# Side-chain substitutions in a minibinder against a response regulator receiver domain

The target is a response regulator receiver domain-containing protein from the Chryseobacterium group, and the binder is an 86-residue helical minibinder.

Target sequence: MAKRILIFDDDEAILDVLQLVLSGVGYDIVVSNTSNQVIKDVTDFLPDLILMDHHIPNIGGLEAVKLLREHDRFRNIPILYVSASNEIKKYKEHSGADDYIKKPFDIEYLEKKIARYLA

Starting binder: MSIEEKIEEFVERAGEEAKEELKEEDPDIYERFLKDPELEDLFDKAQEWVLKELYKVMGDEETQEDLLAGRNFLRYFAERIRAELQ

The two are predicted to dock like this:
Amino acid sequence: MAKRILIFDDDEAILDVLQLVLSGVGYDIVVSNTSNQVIKDVTDFLPDLILMDHHIPNIGGLEAVKLLREHDRFRNIPILYVSASNEIKKYKEHSGADDYIKKPFDIEYLEKKIARYLA
Amino acid sequence: MSIEEKIEEFVERAGEEAKEELKEEDPDIYERFLKDPELEDLFDKAQEWVLKELYKVMGDEETQEDLLAGRNFLRYFAERIRAELQ
Repeated sequence: MAKRILIFDDDEAILDVLQLVLSGVGYDIVVSNTSNQVIKDVTDFLPDLILMDHHIPNIGGLEAVKLLREHDRFRNIPILYVSASNEIKKYKEHSGADDYIKKPFDIEYLEKKIARYLA
Repeated sequence: MSIEEKIEEFVERAGEEAKEELKEEDPDIYERFLKDPELEDLFDKAQEWVLKELYKVMGDEETQEDLLAGRNFLRYFAERIRAELQ
């Protein structure tokens, strides 16, 4: 069965690109362009891994990850925190995400991190 | 030349290099890419995204690592397009 990745990002260009790239290596991809229904989105898709953009509209990436970590069913889903900021390590730690990816990223590096957390 | 102009030139060149590598590796697939407006548009979106993200880190330390990551993003995306058109 294909592993499922849920991507929270409001940049339509990168979402279209990542859907092609990640589905091409065999992942099932769903995207959300806002953080206003994070628990519902995760409940509906049941992802194996989440990419969470720091600047996702509404409550934002930090609060979105905190909600997931506080949720009994979803607290252990691997989350990669995504941002262009040089402060991304601090953001990842404050949110409780498992790891981070700085933008712009090398696609091969992204794929390796995803595979590691899905192993 | 301003930092902004340097980044724009870098991304334009990186995109051209990625497409030239595709052309050199598989000219028939490159021709199919040129005739596919959705894939051509998606490559433009990838370039725009890389440019936008590089603007966010403009003037920061370690900008060279970000530039390399942006270039590699476009190179890998061209390879993904090649695989898609096979």

All structures and binding effects here are computed rather than measured, so they may be mistaken.

The binder presents its third and fourth helices to the target. On helix 3, Leu42 rests against target Asp16, Val17 and Leu20, while Trp49 lies against target Ile14, Lys103, Pro104 and Phe105. On helix 4, Phe73 meets target Ile14, Val17, Phe105 and Ile107, and Phe77 covers target Val17, Leu20 and Val21. Around this largely hydrophobic patch, binder Lys45, Lys52, Glu53 and Asp66 form salt bridges with target Asp16, Asp11, Lys103 and Lys102, respectively.

Each candidate is made from, and compared with, the best binder so far, called the incumbent. The starting design holds that place first.

1. Problem: Predict the consequence of K45R/K52E/E53L for target engagement. Solution: Probably far weaker engagement, so the incumbent stays. No reliable bound structure emerges, leaving the cause to inference. Arg45 keeps its positive charge, but Glu52 would face target Asp11 with a like charge, and Leu53 cannot form the salt bridge to target Lys103.

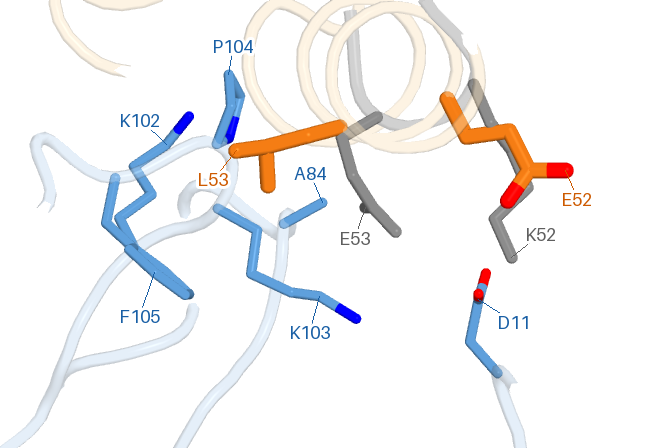
E53L and K52E overlaid on the incumbent's pose near target Asp11 and Lys103, with old side chains gray, new ones orange and target residues blue. These views use one predicted model apiece and draw its polar contacts as dashes; the text goes by what most predictions agree on, which may be fewer bonds.

2. Problem: Does L54F/F73W weaken or strengthen the binder's grip? Solution: It greatly weakens the predicted grip and is dropped. Binder Leu54 touches target Pro104, and Phe73 fits between the target's Ile14–Val17 helix face and Phe105. Both replacements are larger and may crowd these sites, though their contacts cannot be modelled dependably.

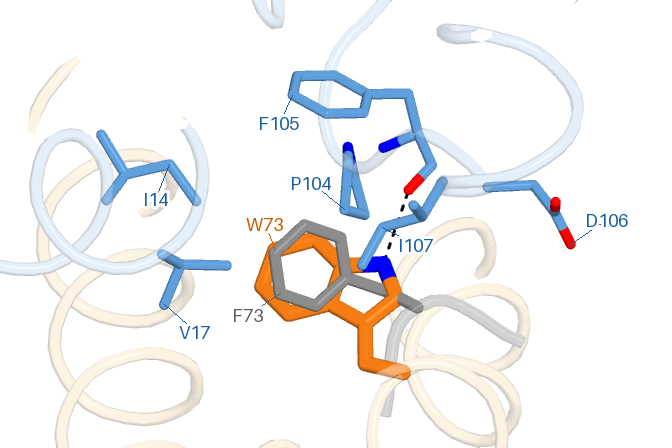
F73W among target Ile14, Val17, Phe105 and Ile107.

3. Problem: Does K45F/F73W/F77R give better affinity than the incumbent has? Solution: No, predicted affinity is much poorer, with no trustworthy docking. Phe45 cannot pair with target Asp16, Trp73 enlarges a central ring, and Arg77 brings charge toward the target's nonpolar Val17, Leu20 and Val21. Any of these could contribute, and none is kept.

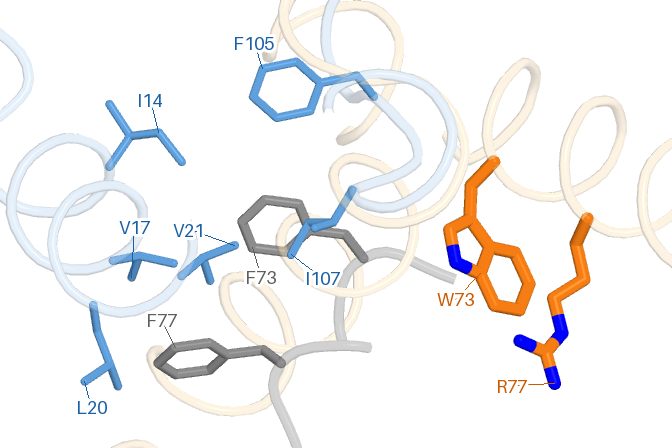
F73W and F77R overlaid on the incumbent's pose near target Val17, Leu20 and Phe105.

4. Problem: What happens to affinity when L39I/F73W/F77I is introduced? Solution: Computed affinity falls sharply, and the incumbent stands. The candidate's placement is uncertain. Binder Leu39 only grazes target Leu20, and Ile77 remains hydrophobic. Suspicion falls on Trp73, now shared by three poor candidates, but it never appears alone.

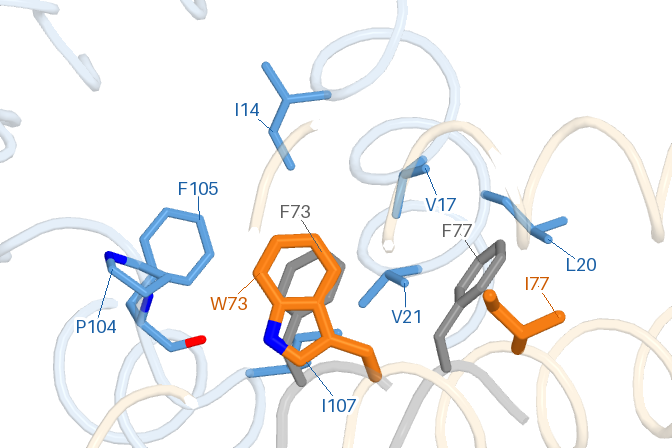
F73W and F77I overlaid on the incumbent's pose near target Ile14, Val17 and Val21.

5. Problem: Will the target be bound less tightly after K52R/L54V/R80K? Solution: No, about equally tightly by prediction, so the incumbent remains. Arg52 preserves the salt bridge to target Asp11, and Val54 still reaches target Pro104. Lys80 keeps target Val21 but trades Leu20 and Gly24 for a bridge to Glu111. Elsewhere, gains such as binder Trp49 touching target Asp11 may offset losses such as binder Lys45's bridge to target Asp16.

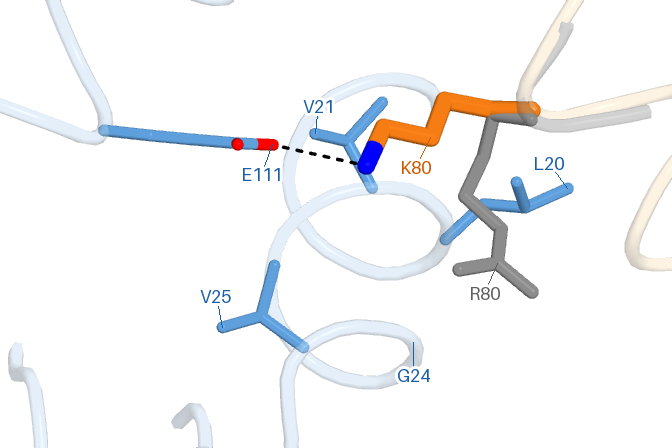
R80K beside target Leu20, Val21 and Glu111.

6. Problem: Predict how W49K/F73D affects target engagement. Solution: Probably much weaker engagement, without a credible complex, and the pair is discarded. Both original rings lie against target Ile14 and Phe105. Charged replacements would sacrifice that broad nonpolar contact and be costly to bury away from water.

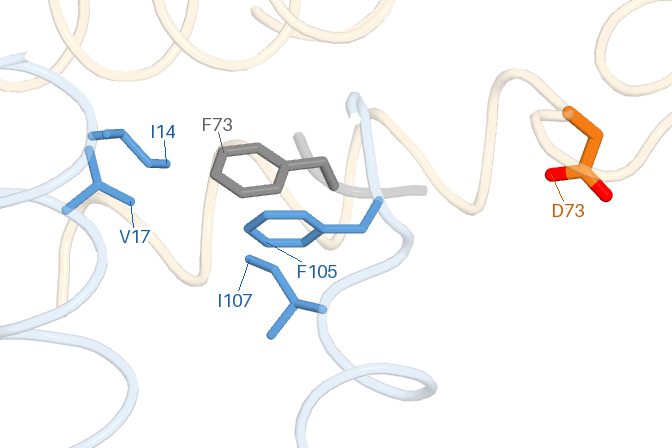
F73D overlaid on the incumbent's pose among target Ile14, Val17, Phe105 and Ile107.

7. Problem: Would you expect L68R/A69N to weaken or strengthen the grip? Solution: Neither, the modelled grip is essentially unchanged, and the incumbent stays. Binder position 68 makes no lasting target contact as leucine or arginine. Asn69 leans on target Phe105 as alanine does, suggesting room for a modest polar side chain.

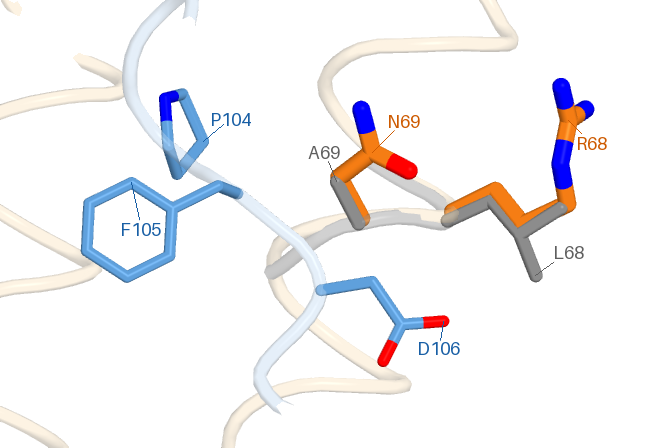
A69N and L68R with target Pro104, Phe105 and Asp106.

8. Problem: Does E53D/R80H improve on the incumbent's affinity? Solution: No, expected affinity is far poorer, and neither substitution is adopted. The new contacts are uncertain. Asp53 keeps the charge but may be too short to lie along target Lys103, while His80 lacks arginine's reach across target Leu20, Val21 and Gly24.

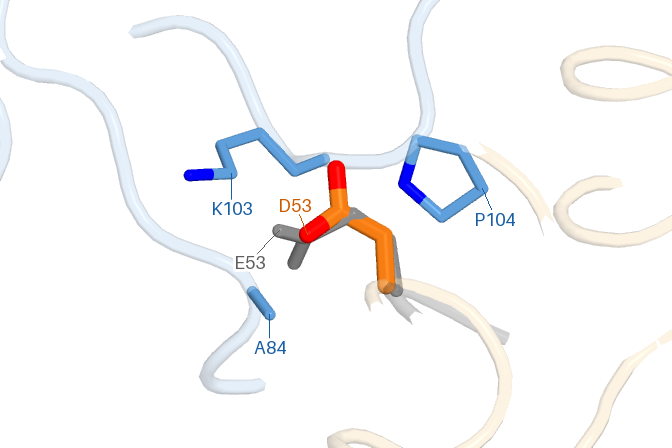
E53D near target Ala84, Lys103 and Pro104.

9. Problem: What happens to affinity with K52R/F77L? Solution: Predicted affinity rises, and this candidate becomes the incumbent. Arg52 maintains the salt bridge to target Asp11, which binder Trp49 now also touches. Leu77 retains target Val17 but gives up Leu20 and Val21. Arg52 also appears in the neutral candidate 5, so the smaller leucine may help the helices settle. Neither substitution is isolated, however, and the contacts do not readily explain the gain.

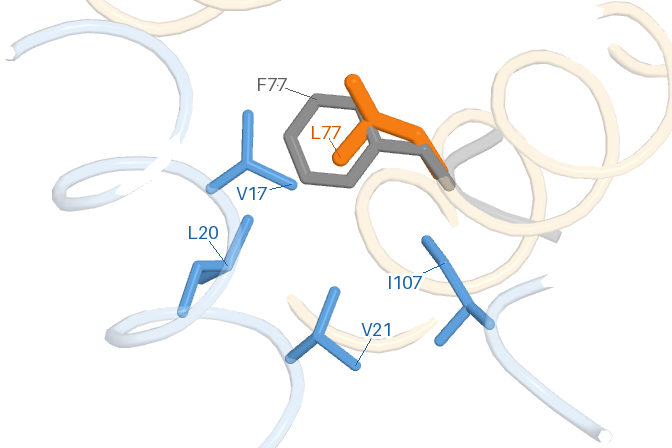
F77L beside target Val17, Leu20 and Val21.

10. Problem: Will the target be held less tightly after E53Y/L77W? Solution: Yes, far less tightly in the prediction, so both are rejected. No dependable pose results. Tyr53 removes the charge that pairs with target Lys103, and Trp77 puts a large ring where leucine meets target Val17. Excess bulk at either site is a plausible cause.

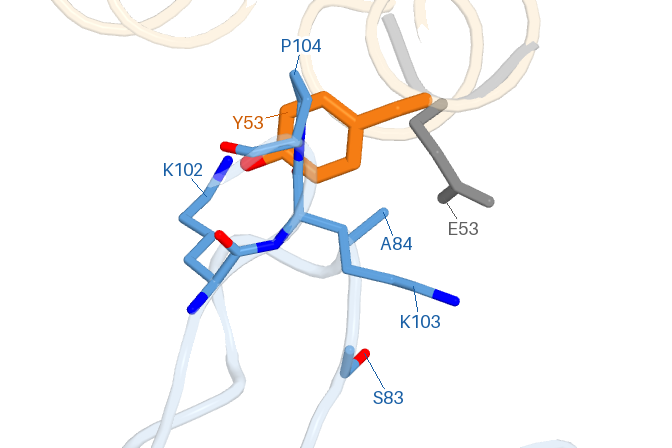
E53Y overlaid on the incumbent's pose near target Ala84, Lys103 and Pro104.

11. Problem: Predict the effect of A46R/E53Q/A69V on engagement. Solution: Probably far weaker engagement, leaving the incumbent in place. Binder Ala46 just brushes target Val17, where a long, charged arginine may fit badly. Gln53 gives up the bridge to target Lys103, and Val69 adds branching beside target Phe105. With three changes and no settled structure, blame cannot be assigned.

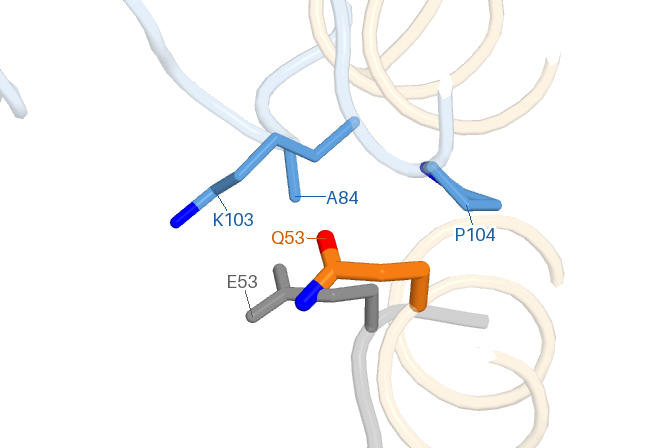
E53Q overlaid on the incumbent's pose beside target Ala84, Lys103 and Pro104.

12. Problem: Does V50K/D60L/F73Y loosen or tighten the grip? Solution: It loosens the computed grip severely and is set aside, with no convincing binding mode. Binder Val50 has no persistent target contact, and loop residue Asp60 only skims target Asn86. Tyr73 may push a hydroxyl into the hydrophobic patch, or Lys50 may disturb the binder's own fold.

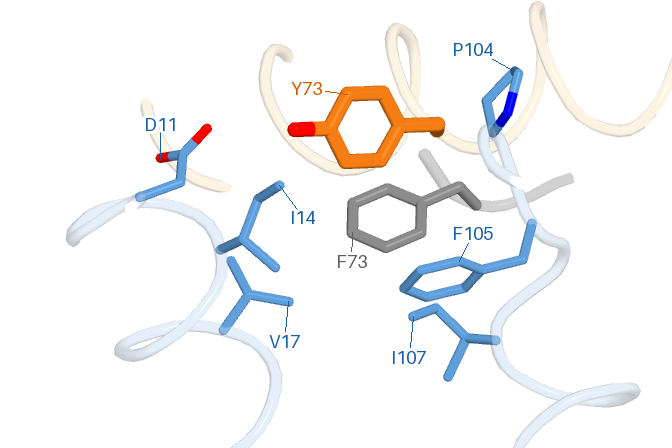
F73Y among target Ile14, Val17, Phe105 and Ile107.

13. Problem: Does E53M/D66A/G70K give better affinity than the incumbent's? Solution: No, much poorer predicted affinity, so nothing carries forward. Met53 and Ala66 cannot form the salt bridges to target Lys103 and Lys102. Lys70 adds bulk and positive charge where glycine lightly touches target Pro104. These changes probably suit this lysine-bearing stretch poorly, although the bound arrangement is unresolved.

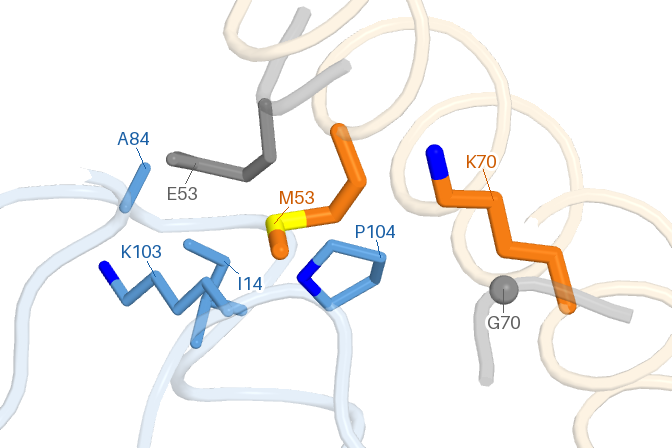
E53M and G70K near target Lys103 and Pro104.

14. Problem: How does affinity respond to L54V/K56D? Solution: Modelled affinity falls steeply, and the incumbent stays. Val54 still meets target Pro104, while Asp56 nearly loses the contact that lysine makes with target Ala84. New contacts, from binder Glu62 to target Lys102 and binder Asp66 to target Pro104, do not compensate. Since candidate 5 tolerates Val54, Asp56 is the likelier cause: lysine's length may matter more than its repulsion from target Lys103.

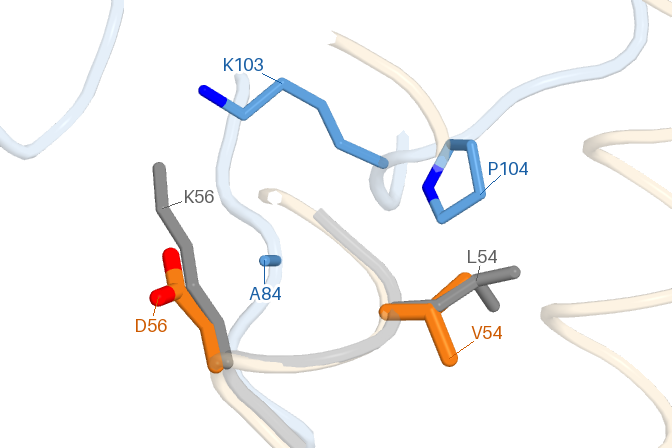
K56D and L54V beside target Ala84, Lys103 and Pro104.

15. Problem: Will the target be bound less tightly after F73R/L77Y? Solution: Yes, it is expected to be bound much less tightly, and the pair is dropped. The binder cannot be placed with confidence. Arg73 would bury charge among target Ile14, Val17, Phe105 and Ile107, while Tyr77 adds bulk and a hydroxyl beside target Val17.

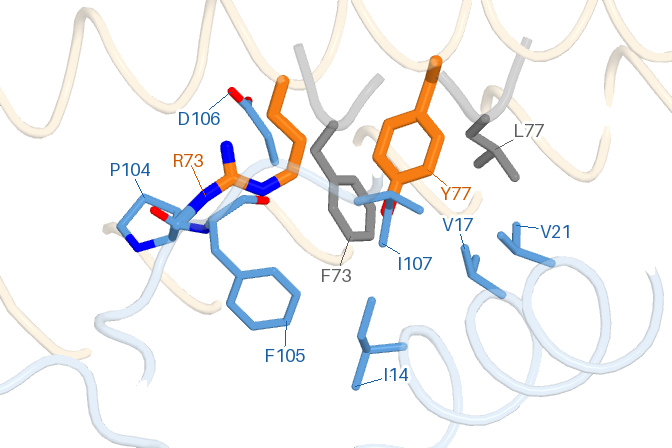
F73R and L77Y near target Ile14, Val17, Val21 and Phe105.

16. Problem: Predict the consequence of E53Q/A69T/Y76Q for engagement. Solution: Probably stronger engagement, making this the incumbent. Tyr76's hydrogen bond to target Glu111 gives way to Gln76's bonds with target Asp106 and the Ile107 backbone, which may anchor helix 4 more precisely. Thr69 keeps contact with target Phe105, and Gln53 rests on target Lys103, losing the salt bridge but also the like charge near target Asp11. The gain belongs to the trio, and comes despite binder Lys45 and Val57 leaving target Ala13 and Ala84. It also suggests that Gln53 alone does not explain candidate 11.

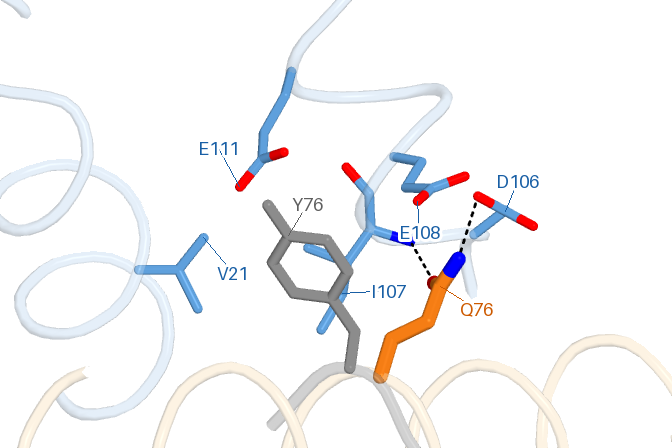
Y76Q beside target Asp106, Ile107, Glu108 and Glu111.

17. Problem: Does D60Q/A83R weaken or strengthen the grip? Solution: Neither, the predicted grip is about the same, and the incumbent is retained. Gln60 turns a glancing contact with target Asn86 into a hydrogen bond, while binder position 83 has no stable target contact either way. A bond between peripheral loops may add little because water competes for both partners.

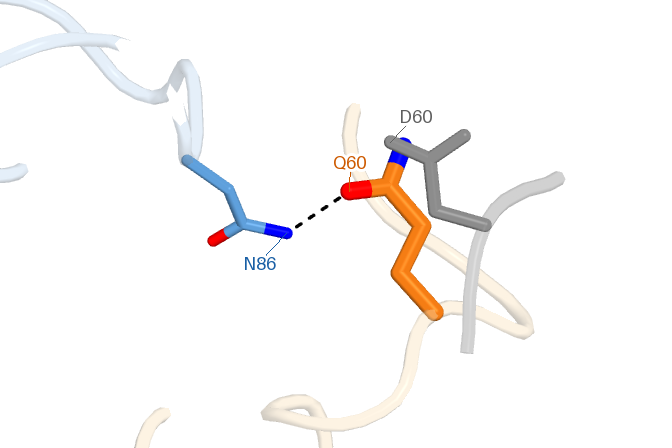
D60Q beside target Asn86.

The best design overall is candidate 16, which carries K52R/E53Q/A69T/Y76Q/F77L and is predicted to bind better than the start.

Final binder: MSIEEKIEEFVERAGEEAKEELKEEDPDIYERFLKDPELEDLFDKAQEWVLRQLYKVMGDEETQEDLLTGRNFLRQLAERIRAELQ

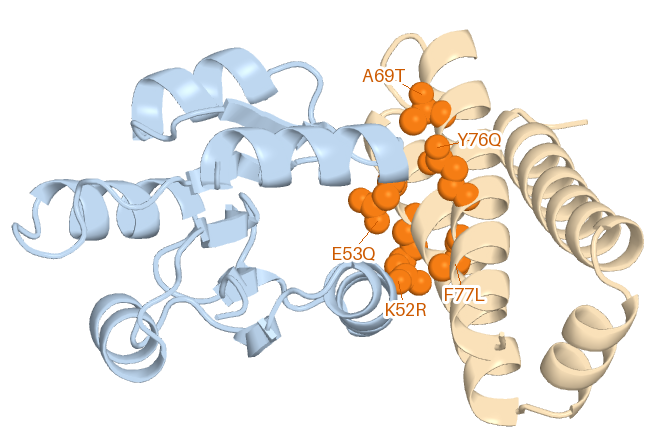
The final complex, with the target pale blue, the binder pale orange and side chains that differ from the start as orange spheres.

The predictions favor a hydrophobic center of moderate bulk. Binder Trp49 and Phe73 cover the surface around target Ile14 and Phe105, while binder Leu42 and Leu77 meet target Val17. Every candidate that replaces Phe73 fares far worse, even with another aromatic, though always alongside other substitutions. Leucine, or apparently valine, suits binder position 54 against target Pro104.

Around that center, the predictions favor polar side chains with suitable reach: arginine at 52 for target Asp11, glutamine at 53 along target Lys103, lysine at 56 against target Ala84, and glutamine at 76 for target Asp106 and the Ile107 backbone. The best design also keeps Asp66 paired with target Lys102 and a compact threonine at 69 beside target Phe105. The changes to avoid, as far as these combined substitutions reveal, are charge at binder positions 49, 73 and 77, larger rings at 73 and 77, and a short acidic side chain at 56.